User: The target is a CVNH domain-containing protein from Burkholderiales.

Target sequence: MQSLTSLIHRSLAAWALALPLIPIHAAEPLSCPALASAVQIDACPSDEQLRGGFVGYCSDNRRLYAADHDTCSRFENYRKLKNVALWEAGADGAWQGYLSCDVPRERLQAARVQSVTVSRQGTVTRVACQYGIAGGDENDTLTLAHRTKARCAVVDPPACTADPGACRVRCE

Starting binder: DEEEDFRRFLRLFLEYPDFREAFLIFDDDGYEEGLDKLDEALNRDDDDLDDDLKRRYRRVFFRYYRFFRDIYRRYFRRR

In silico complex, binder last:
Amino acid sequence: MQSLTSLIHRSLAAWALALPLIPIHAAEPLSCPALASAVQIDACPSDEQLRGGFVGYCSDNRRLYAADHDTCSRFENYRKLKNVALWEAGADGAWQGYLSCDVPRERLQAARVQSVTVSRQGTVTRVACQYGIAGGDENDTLTLAHRTKARCAVVDPPACTADPGACRVRCE
Amino acid sequence: DEEEDFRRFLRLFLEYPDFREAFLIFDDDGYEEGLDKLDEALNRDDDDLDDDLKRRYRRVFFRYYRFFRDIYRRYFRRR
């Protein structure tokens, strides 16, 4: 009685211990991708598409009651807001952002991370990388963000402030 | 398969107001906020959705943006 039970328990225990002892890896902390490595996923809208969108957007009655009048006062204001394309960076497109089609490629190559923010609303954590050019207007920044269910925190906040490009973020 | 992803996401867009609310935020040039709302809606729909499927749905939403806009205006516009 004890011999058979003891043998079964030893076999089960060894099997159970083997399962917890096969860690795949600790998750690597995230870092902001180089903006120059980003890939445009979709085409920028044509002028015809933007002008058609302008007419449709600005004749919508809900826009008349709630929308910003400046957007509809001139096509150029609408275009500035809607002339964007989806960009992705990192493994499997983990980082995404809508970037202005008016930004030249040279600017994408020169831009560097200026800040990293972690925010959470509901079940979504947003890790946002803000990119700018040295001496540039702080309103002239570009954003790539990673979104996850995991909770995230900056690994070393003083280091992240001192060098945003080296900032690391650990999720879960 | 993009066609299958489109059909699945279209069903979500038609059934759940959260996806339509994400569209309104996005359409009002709240691109980052719209992406947040879209991901929140995807999280509540099915806890088993992986990050790859969510990324593909975000691509479908953007790639077919004008189609979803026309659907919204035709069938879900209030008053």

Advisor: All structures and binding effects here are computed, not measured, and may be mistaken.

User: If the binder's only differences were glutamate in place of Asp36 and isoleucine in place of Arg63, would binding remain the same?

Advisor: No, it is predicted to decrease. Asp36, in the binder's third helix, forms salt bridges with target Arg126 and Arg147; the longer glutamate makes neither, suggesting that reach matters as well as charge. Binder position 63 only grazes the target either way.

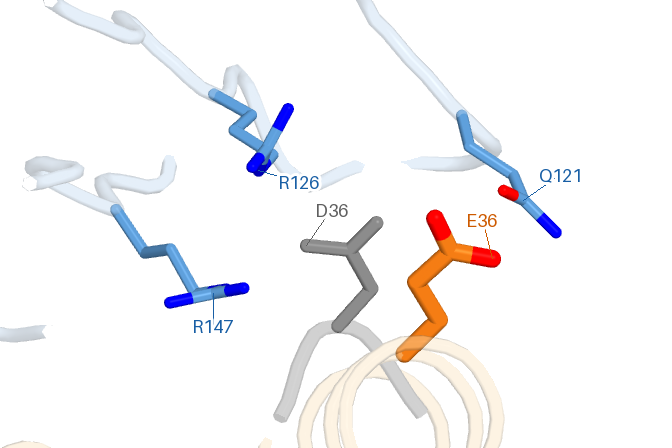
Glutamate (orange) in place of Asp36 (gray), with target Gln121, Arg126 and Arg147 (blue). Each close-up shows one of several predicted models, with close polar atoms joined by dashes; the text goes by what most predictions agree on, which may be fewer bonds.

User: Will methionine in place of Asp29 and glutamate in place of Arg58 let the binder engage more strongly?

Advisor: No, less strongly, the predictions say. Methionine extends a contact with target Leu81 to Tyr57, Tyr78 and Lys82, and glutamate keeps the hydrogen bond to target Gln96. However, binder Asp27 and Asn43 lose hydrogen bonds, which may outweigh the added packing.

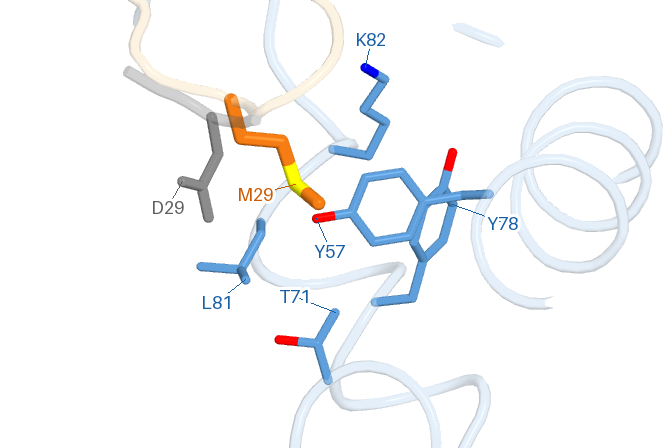
Methionine in place of Asp29, with target Tyr57, Tyr78, Leu81 and Lys82.

User: What happens if we go with aspartate in place of Glu32 and leucine in place of Phe62?

Advisor: Predicted binding is roughly unchanged. Aspartate keeps its hold on target Arg147 and adds a salt bridge to Arg126. Leucine, in the fourth helix, retains target Leu86 and Tyr98 but loses Asp42 and Ala85. Neither change is kept.

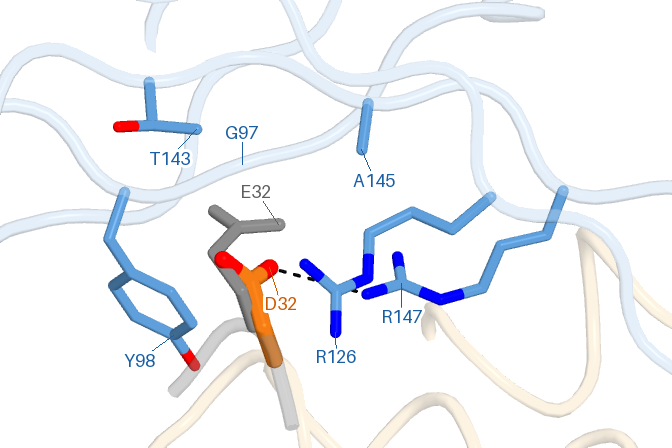
Aspartate in place of Glu32, with target Tyr98, Arg126 and Arg147.

User: With leucine in place of Asp29 and serine in place of Asp36, would binding stay the same?

Advisor: No, it is expected to fall. Leucine adds contacts with target Tyr57 and Lys82, but neutral serine cannot form Asp36's salt bridges. As with methionine at 29, binder Asp27 and Asn43 lose hydrogen bonds.

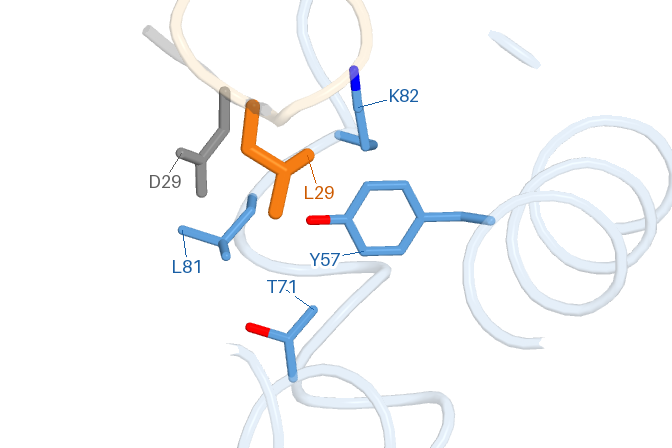
Leucine in place of Asp29, with target Tyr57, Leu81 and Lys82.

User: Will methionine in place of both Glu32 and Arg59 strengthen binding?

Advisor: No, it is predicted to be far weaker, with no reliable bound arrangement. Glu32 pairs with target Arg147, and Arg59 with target Glu88. Removing both charges plausibly costs two anchors.

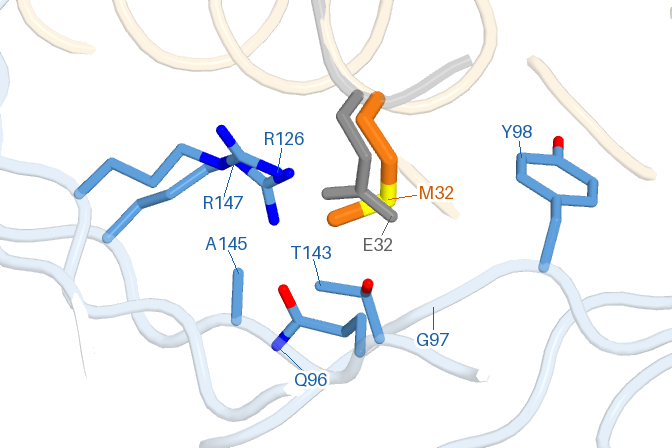
Methionine in place of Glu32, with target Tyr98, Arg126 and Arg147.

User: What happens with tyrosine in place of Arg59 and glutamate in place of Arg73?

Advisor: Modelled binding gets weaker. Arg59 lies against target Ile41 and Leu86 while pairing with Glu88, whereas tyrosine makes no lasting contact. Glutamate also loses Arg73's faint contacts, including one with target Asp60.

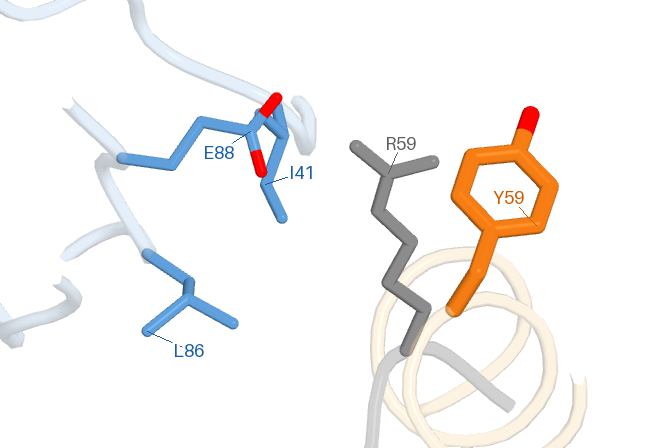
Tyrosine in place of Arg59, with target Ile41, Leu86 and Glu88.

User: Would binding remain the same with isoleucine in place of Glu33 and arginine in place of Glu40?

Advisor: No, it is predicted to drop sharply, and the binder cannot be placed reliably. Both third-helix glutamates only brush the target, so contacts explain little. Losing negative charge near the target's arginines may matter.

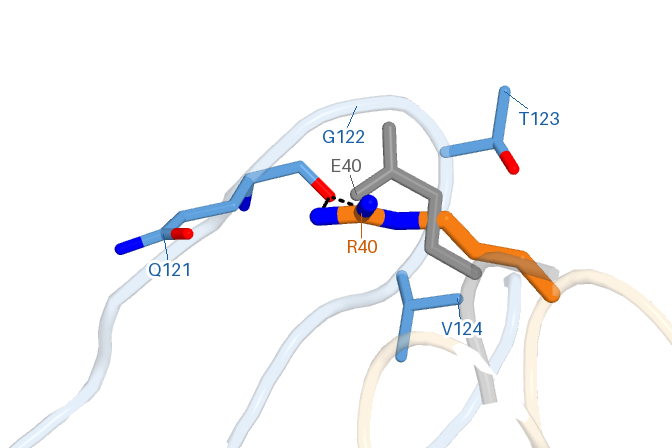
Arginine in place of Glu40, with target Gln121, Gly122, Thr123 and Val124.

User: Will arginine in place of Glu40 and lysine in place of Arg55 help the binder engage?

Advisor: No, predicted binding is much weaker. Arginine gains a hydrogen bond to target Gln121, while lysine keeps the bond to target Asp92's backbone but loses Gly93. Elsewhere, salt bridges rearrange, and binder Asp36 loses target Arg126. These shifts don't clearly explain so large a drop.

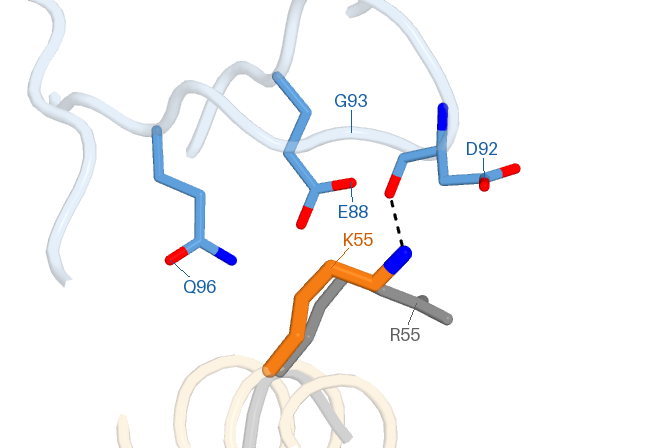
Lysine in place of Arg55, with target Glu88, Asp92, Gly93 and Gln96.

User: What happens with leucine in place of Tyr31 and methionine in place of Arg78?

Advisor: Computed binding gets far weaker, with no dependable complex. Tyr31 rests on target Val84 and Tyr98 and hydrogen-bonds to Leu81's backbone. Binder Arg78, in a loop, has no stable contact, so losing the ring is the likelier cause.

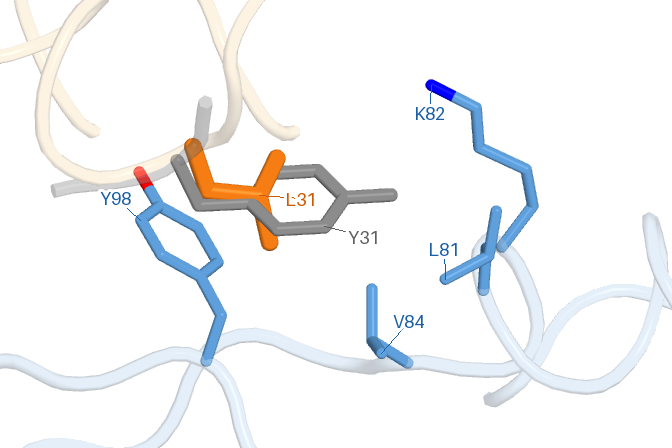
Leucine in place of Tyr31, with target Leu81, Val84 and Tyr98.

User: With proline in place of Asp27 and glutamate in place of Asp36, would binding hold steady?

Advisor: No, a large decrease is predicted, and the binder's placement is uncertain. Asp27 pairs with target Arg63 and makes a backbone hydrogen bond to Lys82. Proline removes the charge and may distort the second helix, while glutamate again puts Asp36's salt bridges at risk.

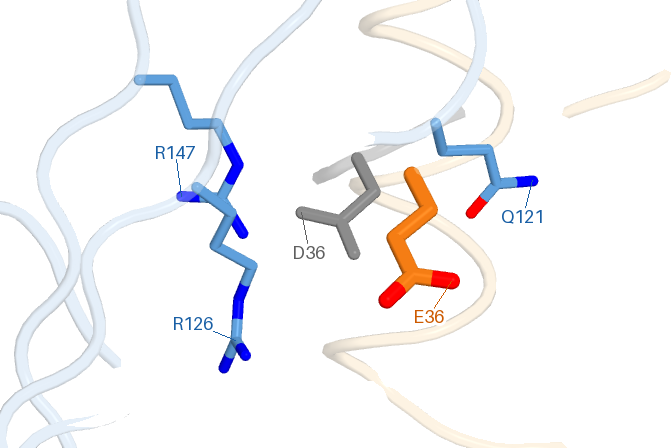
Glutamate in place of Asp36, with target Gln121, Arg126 and Arg147.

User: Will tryptophan in place of Tyr31 and asparagine in place of Arg63 tighten binding?

Advisor: No, it is expected to be much weaker, with no convincing complex. Tryptophan may be too bulky beside target Val84 and Tyr98. Binder Arg63 only skims target Ile41 and Asp42, though its replacement could contribute.

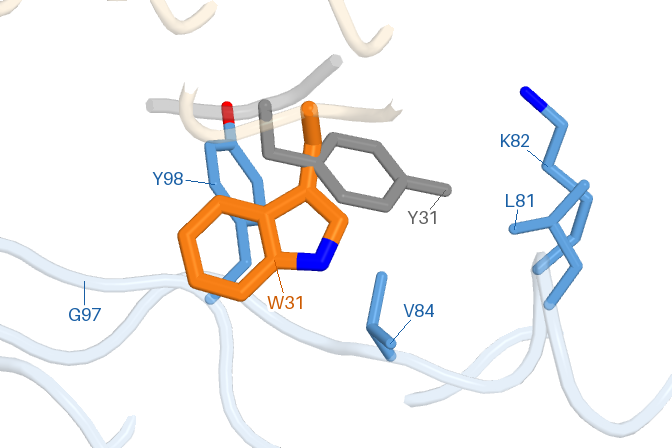
Tryptophan in place of Tyr31, with target Leu81, Val84 and Tyr98.

User: What happens with aspartate in place of Glu32 and glutamine in place of Arg69?

Advisor: Predicted binding improves, making this variant the current lead. Aspartate again bridges target Arg126 and Arg147, while glutamine lightly touches target Gly53, as arginine did, plus Gly56 and Tyr57. Binder Arg63 also gains a salt bridge with target Asp42. Neither change can take sole credit.

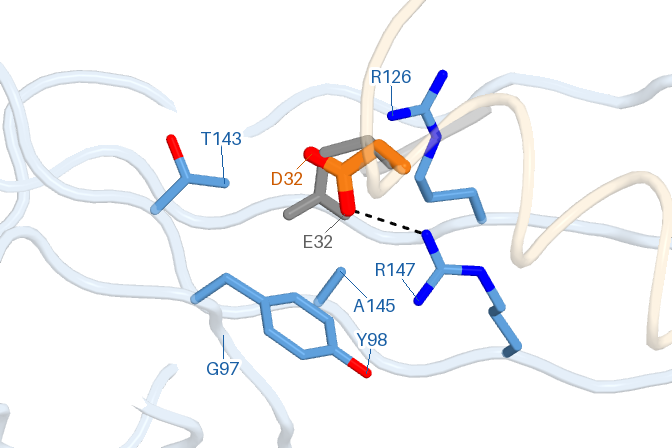
Aspartate in place of Glu32, with target Tyr98, Arg126 and Arg147.

User: If valine in place of Leu53 and arginine in place of Phe62 were the only differences from the current lead, would binding remain the same?

Advisor: No, it is predicted to fall steeply. Binder position 53 has no persistent contact either way. Arginine pairs with target Asp42 and bonds to Val84's backbone, but gives up phenylalanine's packing on Ala85 and Leu86. This largely nonpolar patch probably suits a charge poorly.

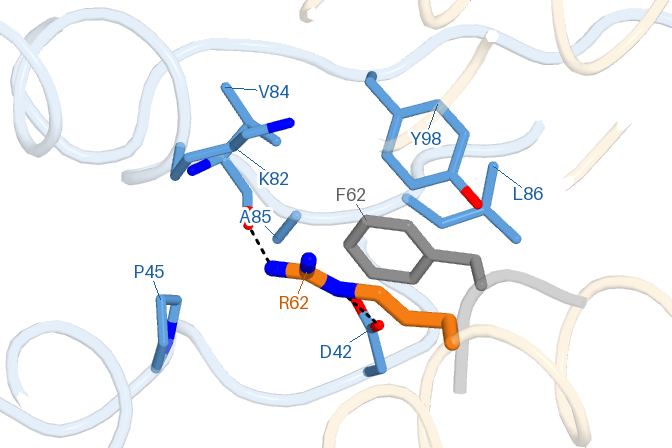
Arginine in place of Phe62, with target Asp42, Val84, Ala85, Leu86 and Tyr98.

User: Will asparagine in place of Asp28 and phenylalanine in place of Arg66 let the binder engage more strongly?

Advisor: Yes, more strongly in the predictions, and this becomes the current lead. Arg66 hardly reaches the target, whereas phenylalanine settles against its Pro45, Gln49, Leu50 and Gly53. Asparagine trades salt bridges with target Arg62 and Arg63 for a hydrogen bond to Arg63, but avoids repulsion from Asp68. Either change could contribute.

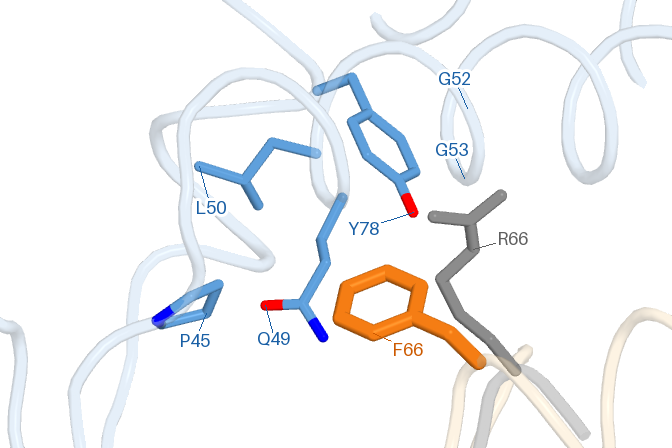
Phenylalanine in place of Arg66, with target Pro45, Gln49, Leu50 and Gly53.

User: What happens with phenylalanine in place of Tyr31 and proline in place of Asp47?

Advisor: Little changes in predicted binding, so the current lead stays. Phenylalanine loses the hydrogen bond to target Leu81 but still rests on Val84 and Tyr98, suggesting that the ring matters more than the hydroxyl. Proline, in a loop, keeps the backbone bond to target Lys149 without the salt bridge.

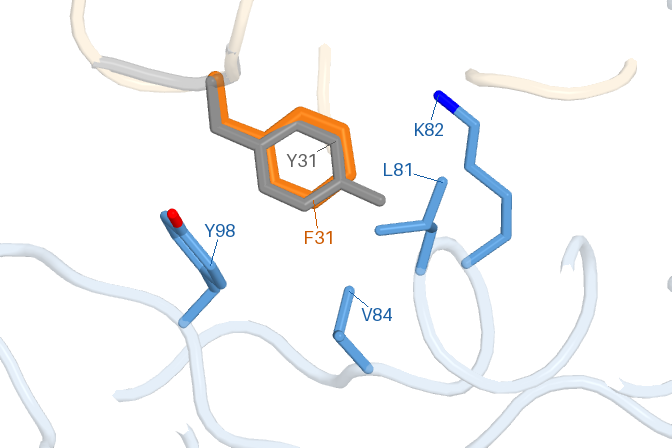
Phenylalanine in place of Tyr31, with target Leu81, Val84 and Tyr98.

User: Would binding stay the same with tyrosine in place of Asp32 and tryptophan in place of Arg58?

Advisor: No, it is predicted to decrease. Tyrosine gains packing and hydrogen bonds at target Tyr98 and Thr143 but forfeits both salt bridges. Tryptophan touches target Gln96 without arginine's hydrogen bond. The added bulk apparently cannot replace these polar interactions.

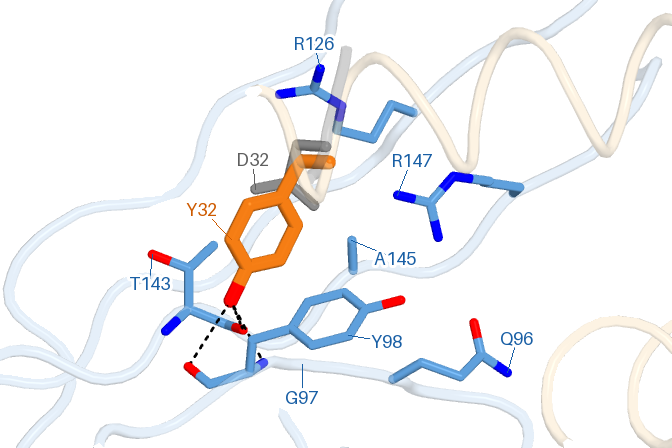
Tyrosine in place of Asp32, with target Tyr98, Arg126, Thr143 and Arg147.

User: Will alanine in place of Leu35 and leucine in place of Phe62 strengthen binding?

Advisor: Yes, in the predictions, and this becomes the current lead. Alanine still touches target Tyr98 and Arg147, and leucine keeps target Ala85, Leu86 and Tyr98, losing Val84. Binder Asp32 now meets target Tyr98 but loses its bridge to Arg126. Smaller side chains may allow a closer fit, though the contacts don't establish that.

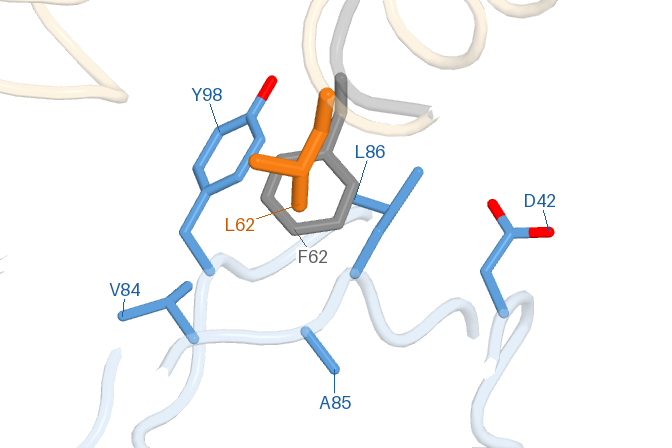
Leucine in place of Phe62, with target Val84, Ala85, Leu86 and Tyr98.

User: What happens with glutamate in place of Asp36 and tyrosine in place of Arg58?

Advisor: Predicted binding gets far weaker, with no trustworthy placement. The changes disturb Asp36's two salt bridges and Arg58's hydrogen bond to target Gln96. Every variant altering either position fares worse, though always alongside another change.

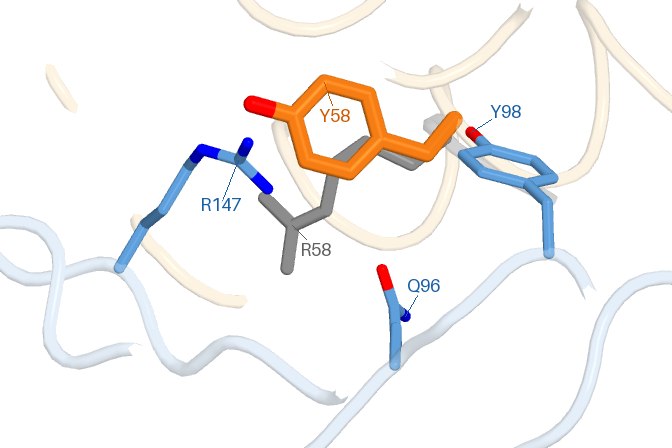
Tyrosine in place of Arg58, with target Gln96, Tyr98 and Arg147.

User: Which design is best overall?

Advisor: The current lead, predicted to bind far better than the start, with a confidently modelled interface. It carries Asn28, Asp32, Ala35, Leu62, Phe66 and Gln69.

Its sequence: DEEEDFRRFLRLFLEYPDFREAFLIFDNDGYDEGADKLDEALNRDDDDLDDDLKRRYRRVFLRYYFFFQDIYRRYFRRR

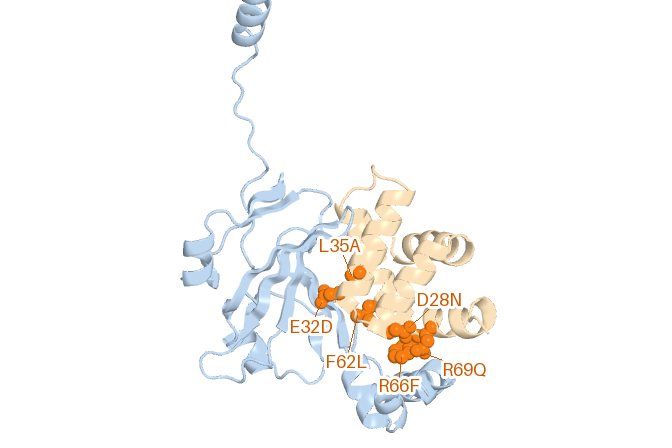
The whole final complex, with the target pale blue, the binder pale orange and changed side chains as orange spheres.

User: What does this target want from a binder?

Advisor: The predictions favor short acids at binder positions 32 and 36, facing target Arg147 and, for 36, Arg126. They favor keeping Asp27 by target Arg63 and Lys82, and arginines at 55, 58 and 59 facing target Asp92, Gln96 and Glu88.

Around target Tyr98, they favor tyrosine or phenylalanine at 31, a nonpolar residue at 62, and alanine at 35 when paired with leucine at 62. Phenylalanine at 66 suits the patch at target Pro45 and Leu50.

They argue against lengthening or neutralizing Asp36, removing the acid at 32, leucine or tryptophan at 31, large nonpolar residues at 29, proline at 27, and arginine at 40 or 62. Because the changes come in pairs, each preference is an inference.